Single substitutions in a minibinder against a HicA family toxin

The starting design was a 92-residue minibinder that laid several strands and a loop against a largely helical site on its target, a HicA family toxin of a type II toxin-antitoxin system from Oxalobacteraceae. All structures and binding outcomes here are a model's predictions about the interface, not measurements.

Target sequence: MSLTRPIESHTMNKAAEKLYAAMSANPTNWRLLELKTIAKRHRLEWHMDGSHCVFKQDDGQLLSVPSHGVIKVHYVKEFVLFVKGV

Starting binder sequence: EPVRIALRVVLDDDHPWYDHEVPDNLLGIELDRKTKRAVVQLAGQPRIENVPLVPGVPVDFDLVYRDRRLRGTITQVVDGKPVSYDVDLREN

Modelled complex:
Amino acid sequence: MSLTRPIESHTMNKAAEKLYAAMSANPTNWRLLELKTIAKRHRLEWHMDGSHCVFKQDDGQLLSVPSHGVIKVHYVKEFVLFVKGV
Amino acid sequence: EPVRIALRVVLDDDHPWYDHEVPDNLLGIELDRKTKRAVVQLAGQPRIENVPLVPGVPVDFDLVYRDRRLRGTITQVVDGKPVSYDVDLREN
């Protein structure tokens, strides 16, 4: 970890906010890159664990999402709620 | 102002993803396990598919992000010979 960005740079990520709104309204046809973009905007960390990406909240709660292809709707819905709980 | 992305990464079964911040978006490259090809994408935008990267061989990115457009090349040295692919991605 070298230089930390201030909270303002995190809130300036308009693409992530547009993605989150669209994903919340329609959870079909999303890929991991969009989930990562939303996660980065909301300061969620992640790491890869085999074929899954594991997102982590500050309180230690985890959400594991498949990393390949189009993500099944139920995972996307869980992710939307996971981000909202932050 | 243009942002230059000049990086060297290795993609394989153990580390099949790479992502990098650009202004207000995220650049991603993913090694597709089924096809053994890479997908290059800006989040939420159309993607470049069928980039035939050799897994486990260093990949050199030389890209410029400007005016919501990412352009440049992806290169590997395979058997001592450089192999390059053009990248041209736009945000909508």

On the binder's second strand, D19 and E21 formed salt bridges with target K36 and K40, respectively. Binder L26, Q41 and A43 gathered around target L33, with Q41 also hydrogen bonding to target E34. Binder D32 rested on target H68, and binder R47 lay against target R31 despite their shared positive charge. Each trial made one substitution in the best design so far, called the reference.

Trial 1 made A43Q in a binder loop, where the alanine lay against target L33 and T37. The variant was predicted to engage the target less strongly than the reference did. It could not be placed reliably, but a longer, polar side chain may fit poorly so close to the helix.

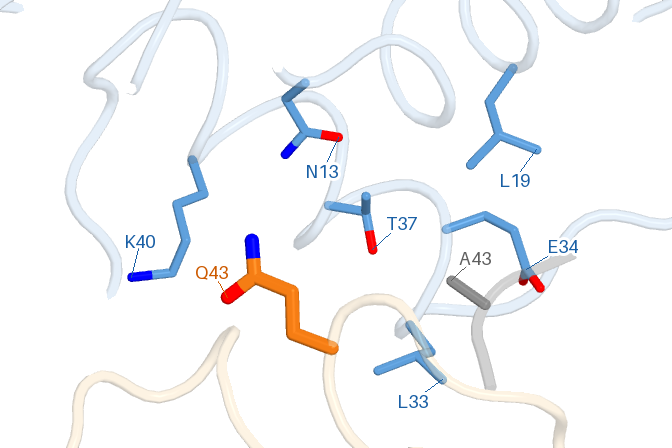
Binder A43Q overlaid on the earlier pose, with the old side chain gray, the new one orange and target residues, including L33, E34 and T37, blue. Dashes in these pictures mark polar contacts in a single prediction; the text counts only contacts that most of the models share.

Trial 2 introduced N25R on the binder's third strand, where the asparagine had no consistent contact with the target. Per the model, N25R probably impaired recognition of the target. No dependable pose emerged, and the contacts did not explain the loss.

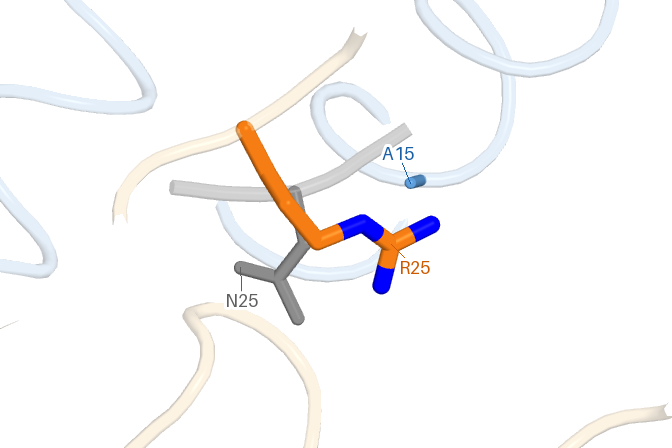
Binder N25R beside target A15.

Trial 3 made D19E, lengthening the second-strand acid that paired with target K36. Relative to the reference, D19E was predicted to bind better, and it became the new reference. The glutamate kept the salt bridge and also lay against the lysine, suggesting that its extra methylene added packing while preserving the charge pair.

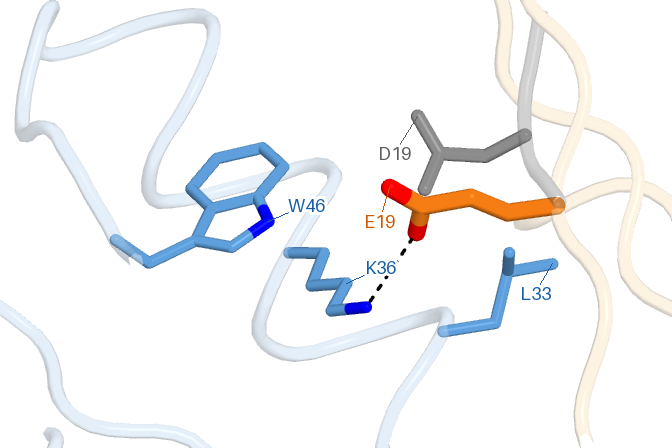
Binder D19E with target L33, K36 and W46.

Trial 4 made E19W, replacing that glutamate and its contacts with target K36 by an aromatic side chain. In this variant, the modelled association with the target was weaker than in the reference. The tryptophan settled against target L33 and W46, but this nonpolar contact apparently did not make up for the lost pairing with the lysine.

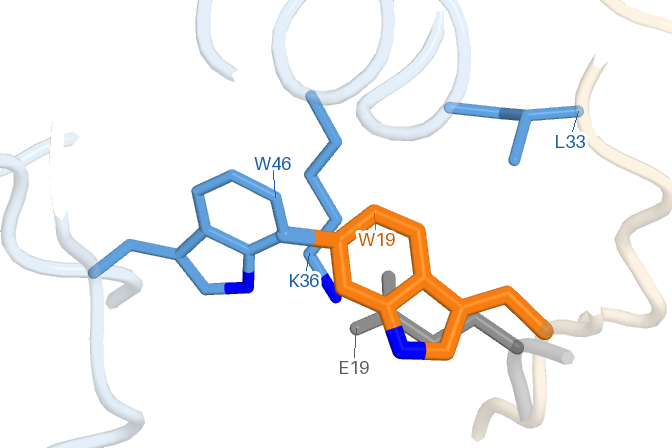
Binder E19W with target L33, K36 and W46.

Trial 5 tested L26I on the third strand, where the leucine lay across target L33 and K36. The binder with L26I underperformed the reference in predicted binding. The isoleucine touched target T37 instead, so branching nearer the backbone probably left it less able to cover the same stretch of helix.

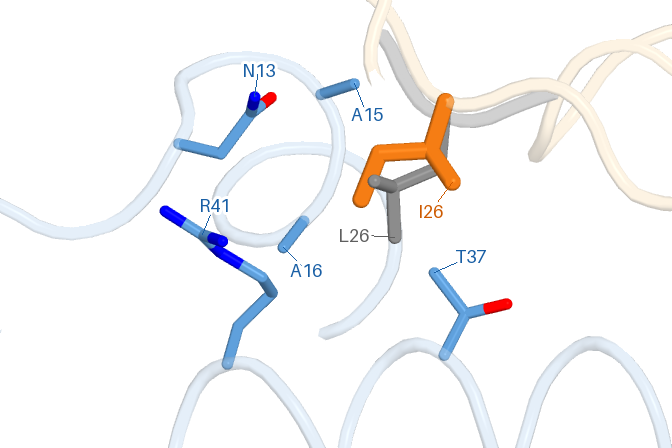
Binder L26I near target N13, T37 and R41, with the earlier binder overlaid on the new pose.

Trial 6 made W17G on the second strand, where the tryptophan contacted target L33 and hydrogen bonded to the backbone of target S67. Predicted affinity diminished versus the reference. The model found no reliable placement, plausibly because glycine supplies neither the ring's surface nor its hydrogen bond donor.

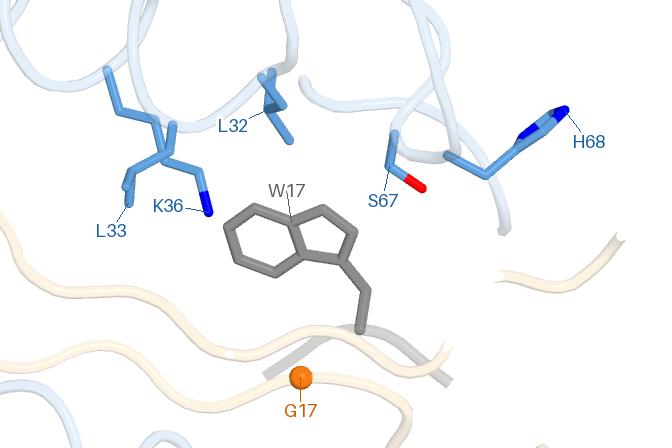
Binder W17G with target residues including L33, S67 and H68.

Trial 7 introduced V39T on the fourth strand, where the valine rested against target R31. The variant was predicted to engage the target less strongly than the reference did. Its pose was uncertain. Threonine is close to valine in shape, so the loss may reflect a preference for a nonpolar surface beside the arginine's carbon chain.

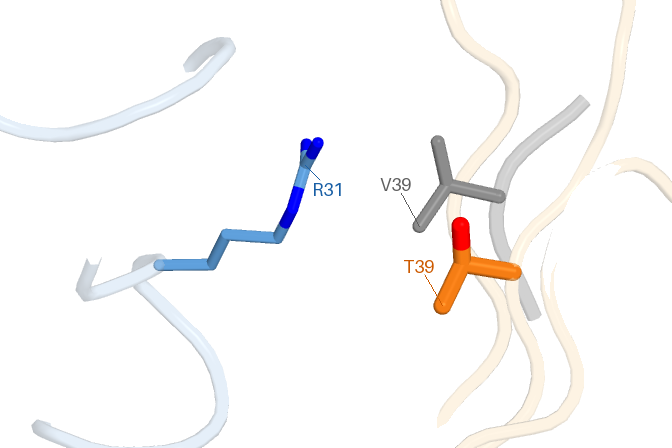
Binder V39T beside target R31.

Trial 8 made E21D, shortening the second-strand acid that formed a salt bridge with target K40. Per the model, E21D probably impaired recognition of the target. The variant had no well-defined pose, although a shorter reach toward the lysine would be a reasonable explanation.

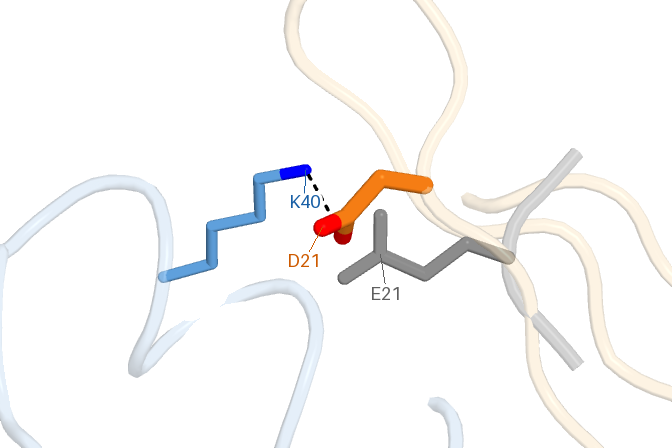
Binder E21D beside target K40.

Trial 9 tested W17E, putting an acid in place of the tryptophan that met target L33 and the backbone of target S67. Relative to the reference, W17E was predicted to bind far worse. No trustworthy pose was obtained. Together with W17G, this suggested that the position benefits from a large, mostly nonpolar side chain, and that a charge there carries an added cost.

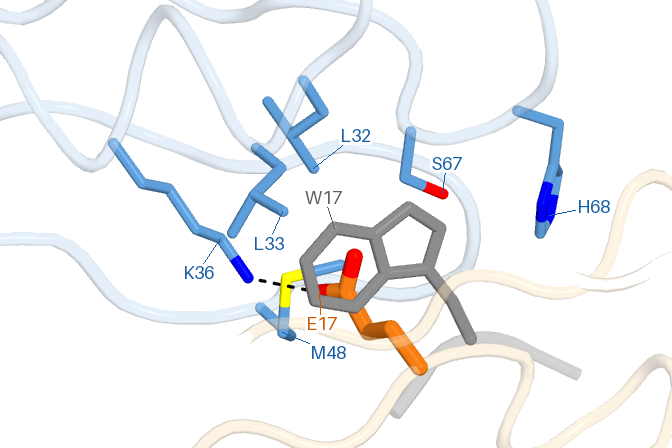
Binder W17E with target residues including L33, M48 and S67.

Trial 10 made G28E on the third strand, where the glycine only grazed target L33. The computed association with the target was far weaker than in the reference. The variant could not be positioned with any certainty, but a long, charged side chain would plausibly crowd the nonpolar leucine.

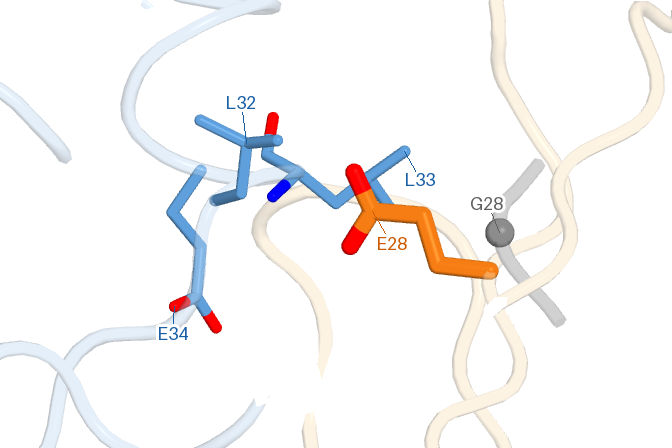
Binder G28E overlaid on the earlier pose, with target L32, L33 and E34.

Trial 11 tested G28S at the same glycine beside target L33. The binder with G28S fell far short of the reference in predicted binding. Again no settled pose emerged. Since even serine was costly, the site probably leaves little room for a side chain, or depends on a backbone shape that glycine allows.

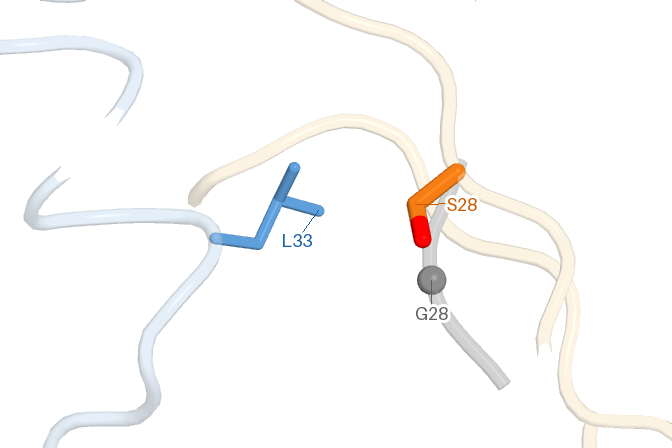
Binder G28S beside target L33.

Trial 12 made P23G in a binder loop, where the proline had no lasting contact with the target. Predicted affinity improved greatly over the reference, and D19E/P23G was carried forward. The glycine backbone hydrogen bonded to target K40. Neighbouring binder D24 gained a hydrogen bond to target N13, along with a backbone hydrogen bond and a salt bridge to target R41. Removing the rigid proline probably let the loop turn toward these residues.

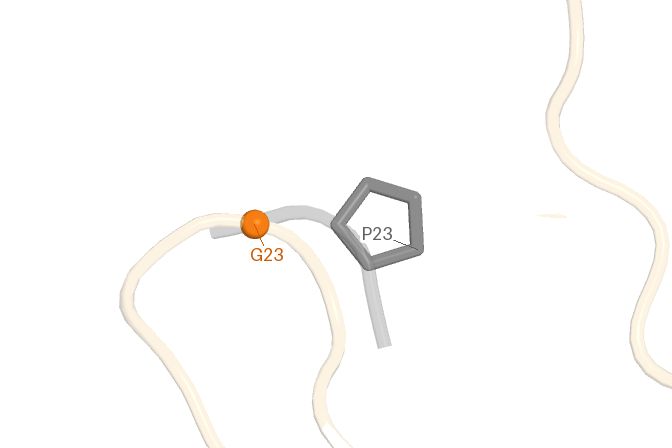
Binder P23G, with no target residue near enough to be drawn.

Trial 13 introduced A43I at the loop alanine, which now lay against target L33, E34 and T37. The variant was predicted to engage the target far less strongly than the reference did. The isoleucine contacted target L19 and L33, the binder shifted, and binder D24 lost its bonds to target N13 and R41. The added bulk seemingly displaced the binder enough to disturb another loop.

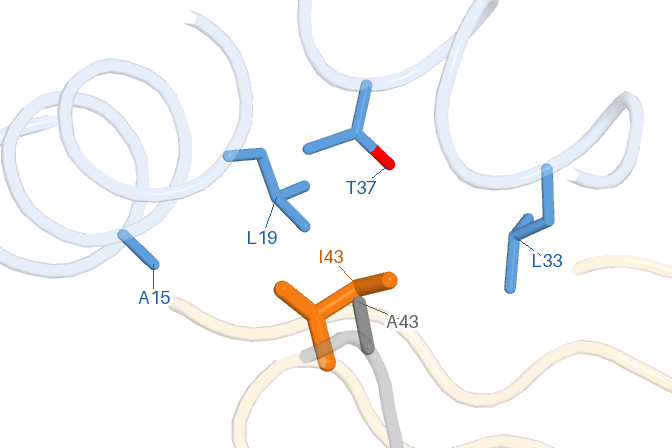
Binder A43I near target L19, L33 and T37, with the earlier binder overlaid on the new pose.

Trial 14 made L27F on the third strand, where the leucine only brushed target L33. Per the model, L27F probably enhanced recognition of the target, and D19E/P23G/L27F became the reference. The phenylalanine's own contact was just as marginal and did not explain the gain. However, binder E21 recovered its salt bridge with target K40, absent from the preceding reference, so the ring may have acted indirectly on how the strands sat.

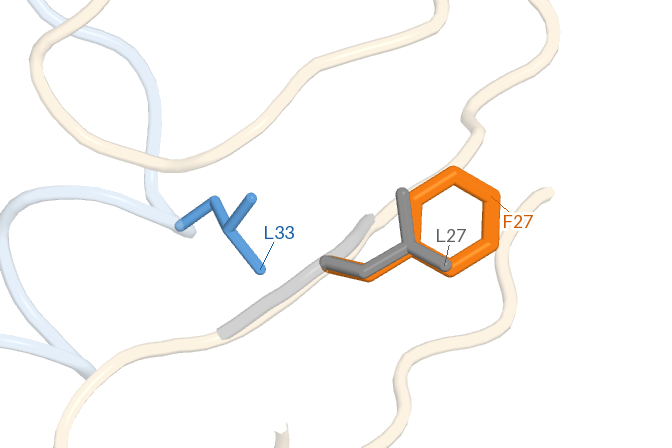
Binder L27F beside target L33.

Trial 15 tested R47N in a binder loop. The arginine hydrogen bonded to the side chain and backbone of target N29, formed a salt bridge with target E34 and lay against the like-charged target R31. Relative to the reference, R47N was predicted to bind worse. The asparagine scarcely reached target R31 and E34, and although binder Q41 picked up contact with target R31, binder E21 lost its bridge to target K40. The arginine's polar bonds apparently outweighed any repulsion.

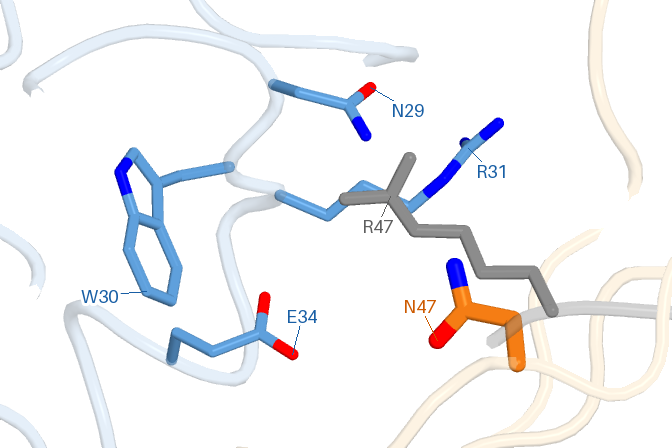
Binder R47N with target N29, W30, R31 and E34.

Trial 16 made V39D at the fourth-strand valine that rested on target R31. In this variant, the modelled association was far weaker than in the reference. The aspartate formed a salt bridge with target R31, and binder E19 gained contact with target L33. However, binder D32 lost its own bridge to target R31, binder E21 its bridge to target K40, and binder R47 its bond to the backbone of target N29. As with V39T, a polar group seemed a poor replacement for nonpolar packing, and this one may also have competed with an existing acid.

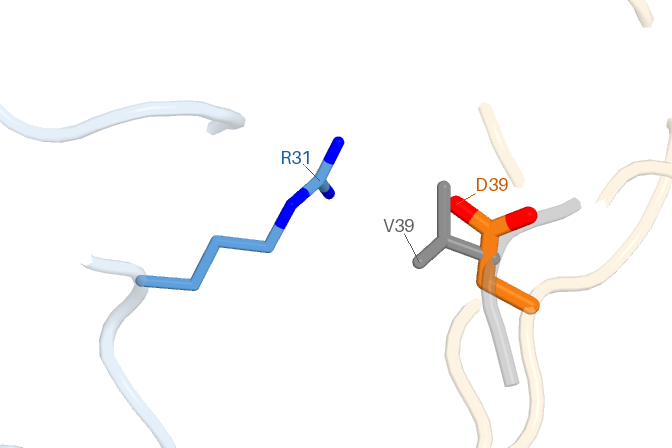
Binder V39D beside target R31.

Trial 17 made A43I in the reference that now carried L27F, where the alanine still touched target L33, E34 and T37. The binder with A43I underperformed the reference by a wide margin in predicted binding. The isoleucine kept those contacts and added target L19, but adjacent binder G44 lost its backbone hydrogen bond to target E34. All the substitutions at this position were consistent with a small side chain letting the loop sit close to the helix.

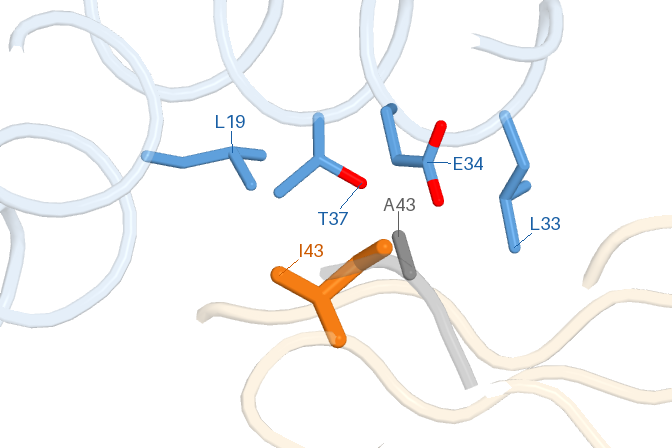
Binder A43I with target L19, L33, E34 and T37.

Trial 18 introduced E30I on the third strand, where the glutamate formed a salt bridge with target R31 and hydrogen bonded to the backbone of target G69. Predicted affinity diminished sharply versus the reference. The isoleucine made no persistent contact. Binder D32 lost its bridge to target R31 and binder R33 left target H68, while binder E19 gained contact with target L33. The glutamate probably helped hold this part of the binder against the target's loops.

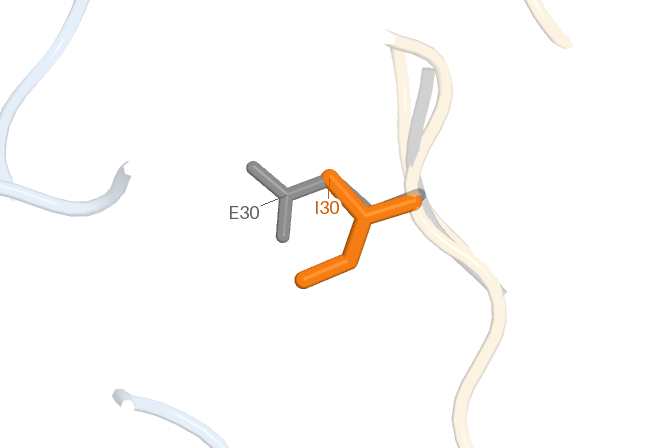
Binder E30I, with the earlier binder overlaid on the new pose and no target residue near enough to be drawn.

The best design overall was D19E/P23G/L27F. It was predicted to bind far better than the starting design, and its interface was modelled with confidence.

Final binder sequence: EPVRIALRVVLDDDHPWYEHEVGDNLFGIELDRKTKRAVVQLAGQPRIENVPLVPGVPVDFDLVYRDRRLRGTITQVVDGKPVSYDVDLREN

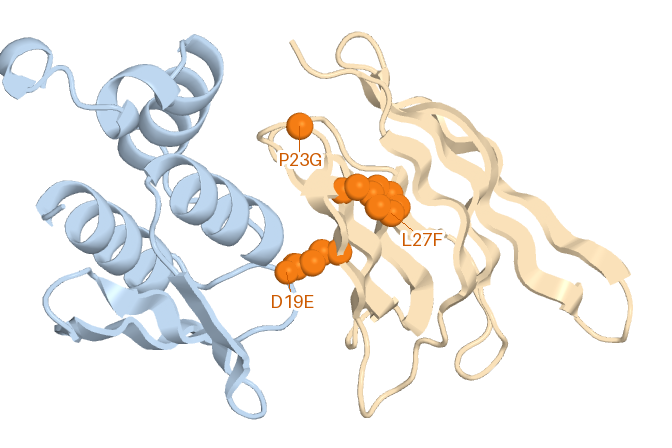
The whole final complex, with the target pale blue, the binder pale orange and the side chains that differ from the start as orange spheres.

Taken together, the predictions favored a close, largely nonpolar fit around target L33 and T37, flanked by acids facing the target's lysines and arginines. At the centre, they favored leucine at binder position 26, glycine at 28 and a small alanine at 43, with binder Q41 and the G44 backbone hydrogen bonding to target E34. Tryptophan was preferred at binder position 17, where it ended up against target M48, and valine at 39, against target R31. Phenylalanine was preferred to leucine at binder position 27, probably for an indirect reason.

Around that centre, the predictions favored glutamate over the shorter aspartate at binder positions 19 and 21, facing target K36 and K40. They also favored glycine at binder position 23, which appeared to let binder D24 reach target N13 and R41. Binder E91 paired with target R41 as well, binder E30 and D32 paired with target R31, and the long binder R47 reached target N29 and E34.

The changes to avoid, according to the predictions, were larger side chains at binder positions 28 and 43, isoleucine at 26, polar groups at 39, arginine at 25, and loss of the tryptophan at 17 or the charged side chains at 19, 30 and 47. A new contact was not enough in itself, since E19W, V39D and A43I each made one while giving up others, and each was predicted to bind worse.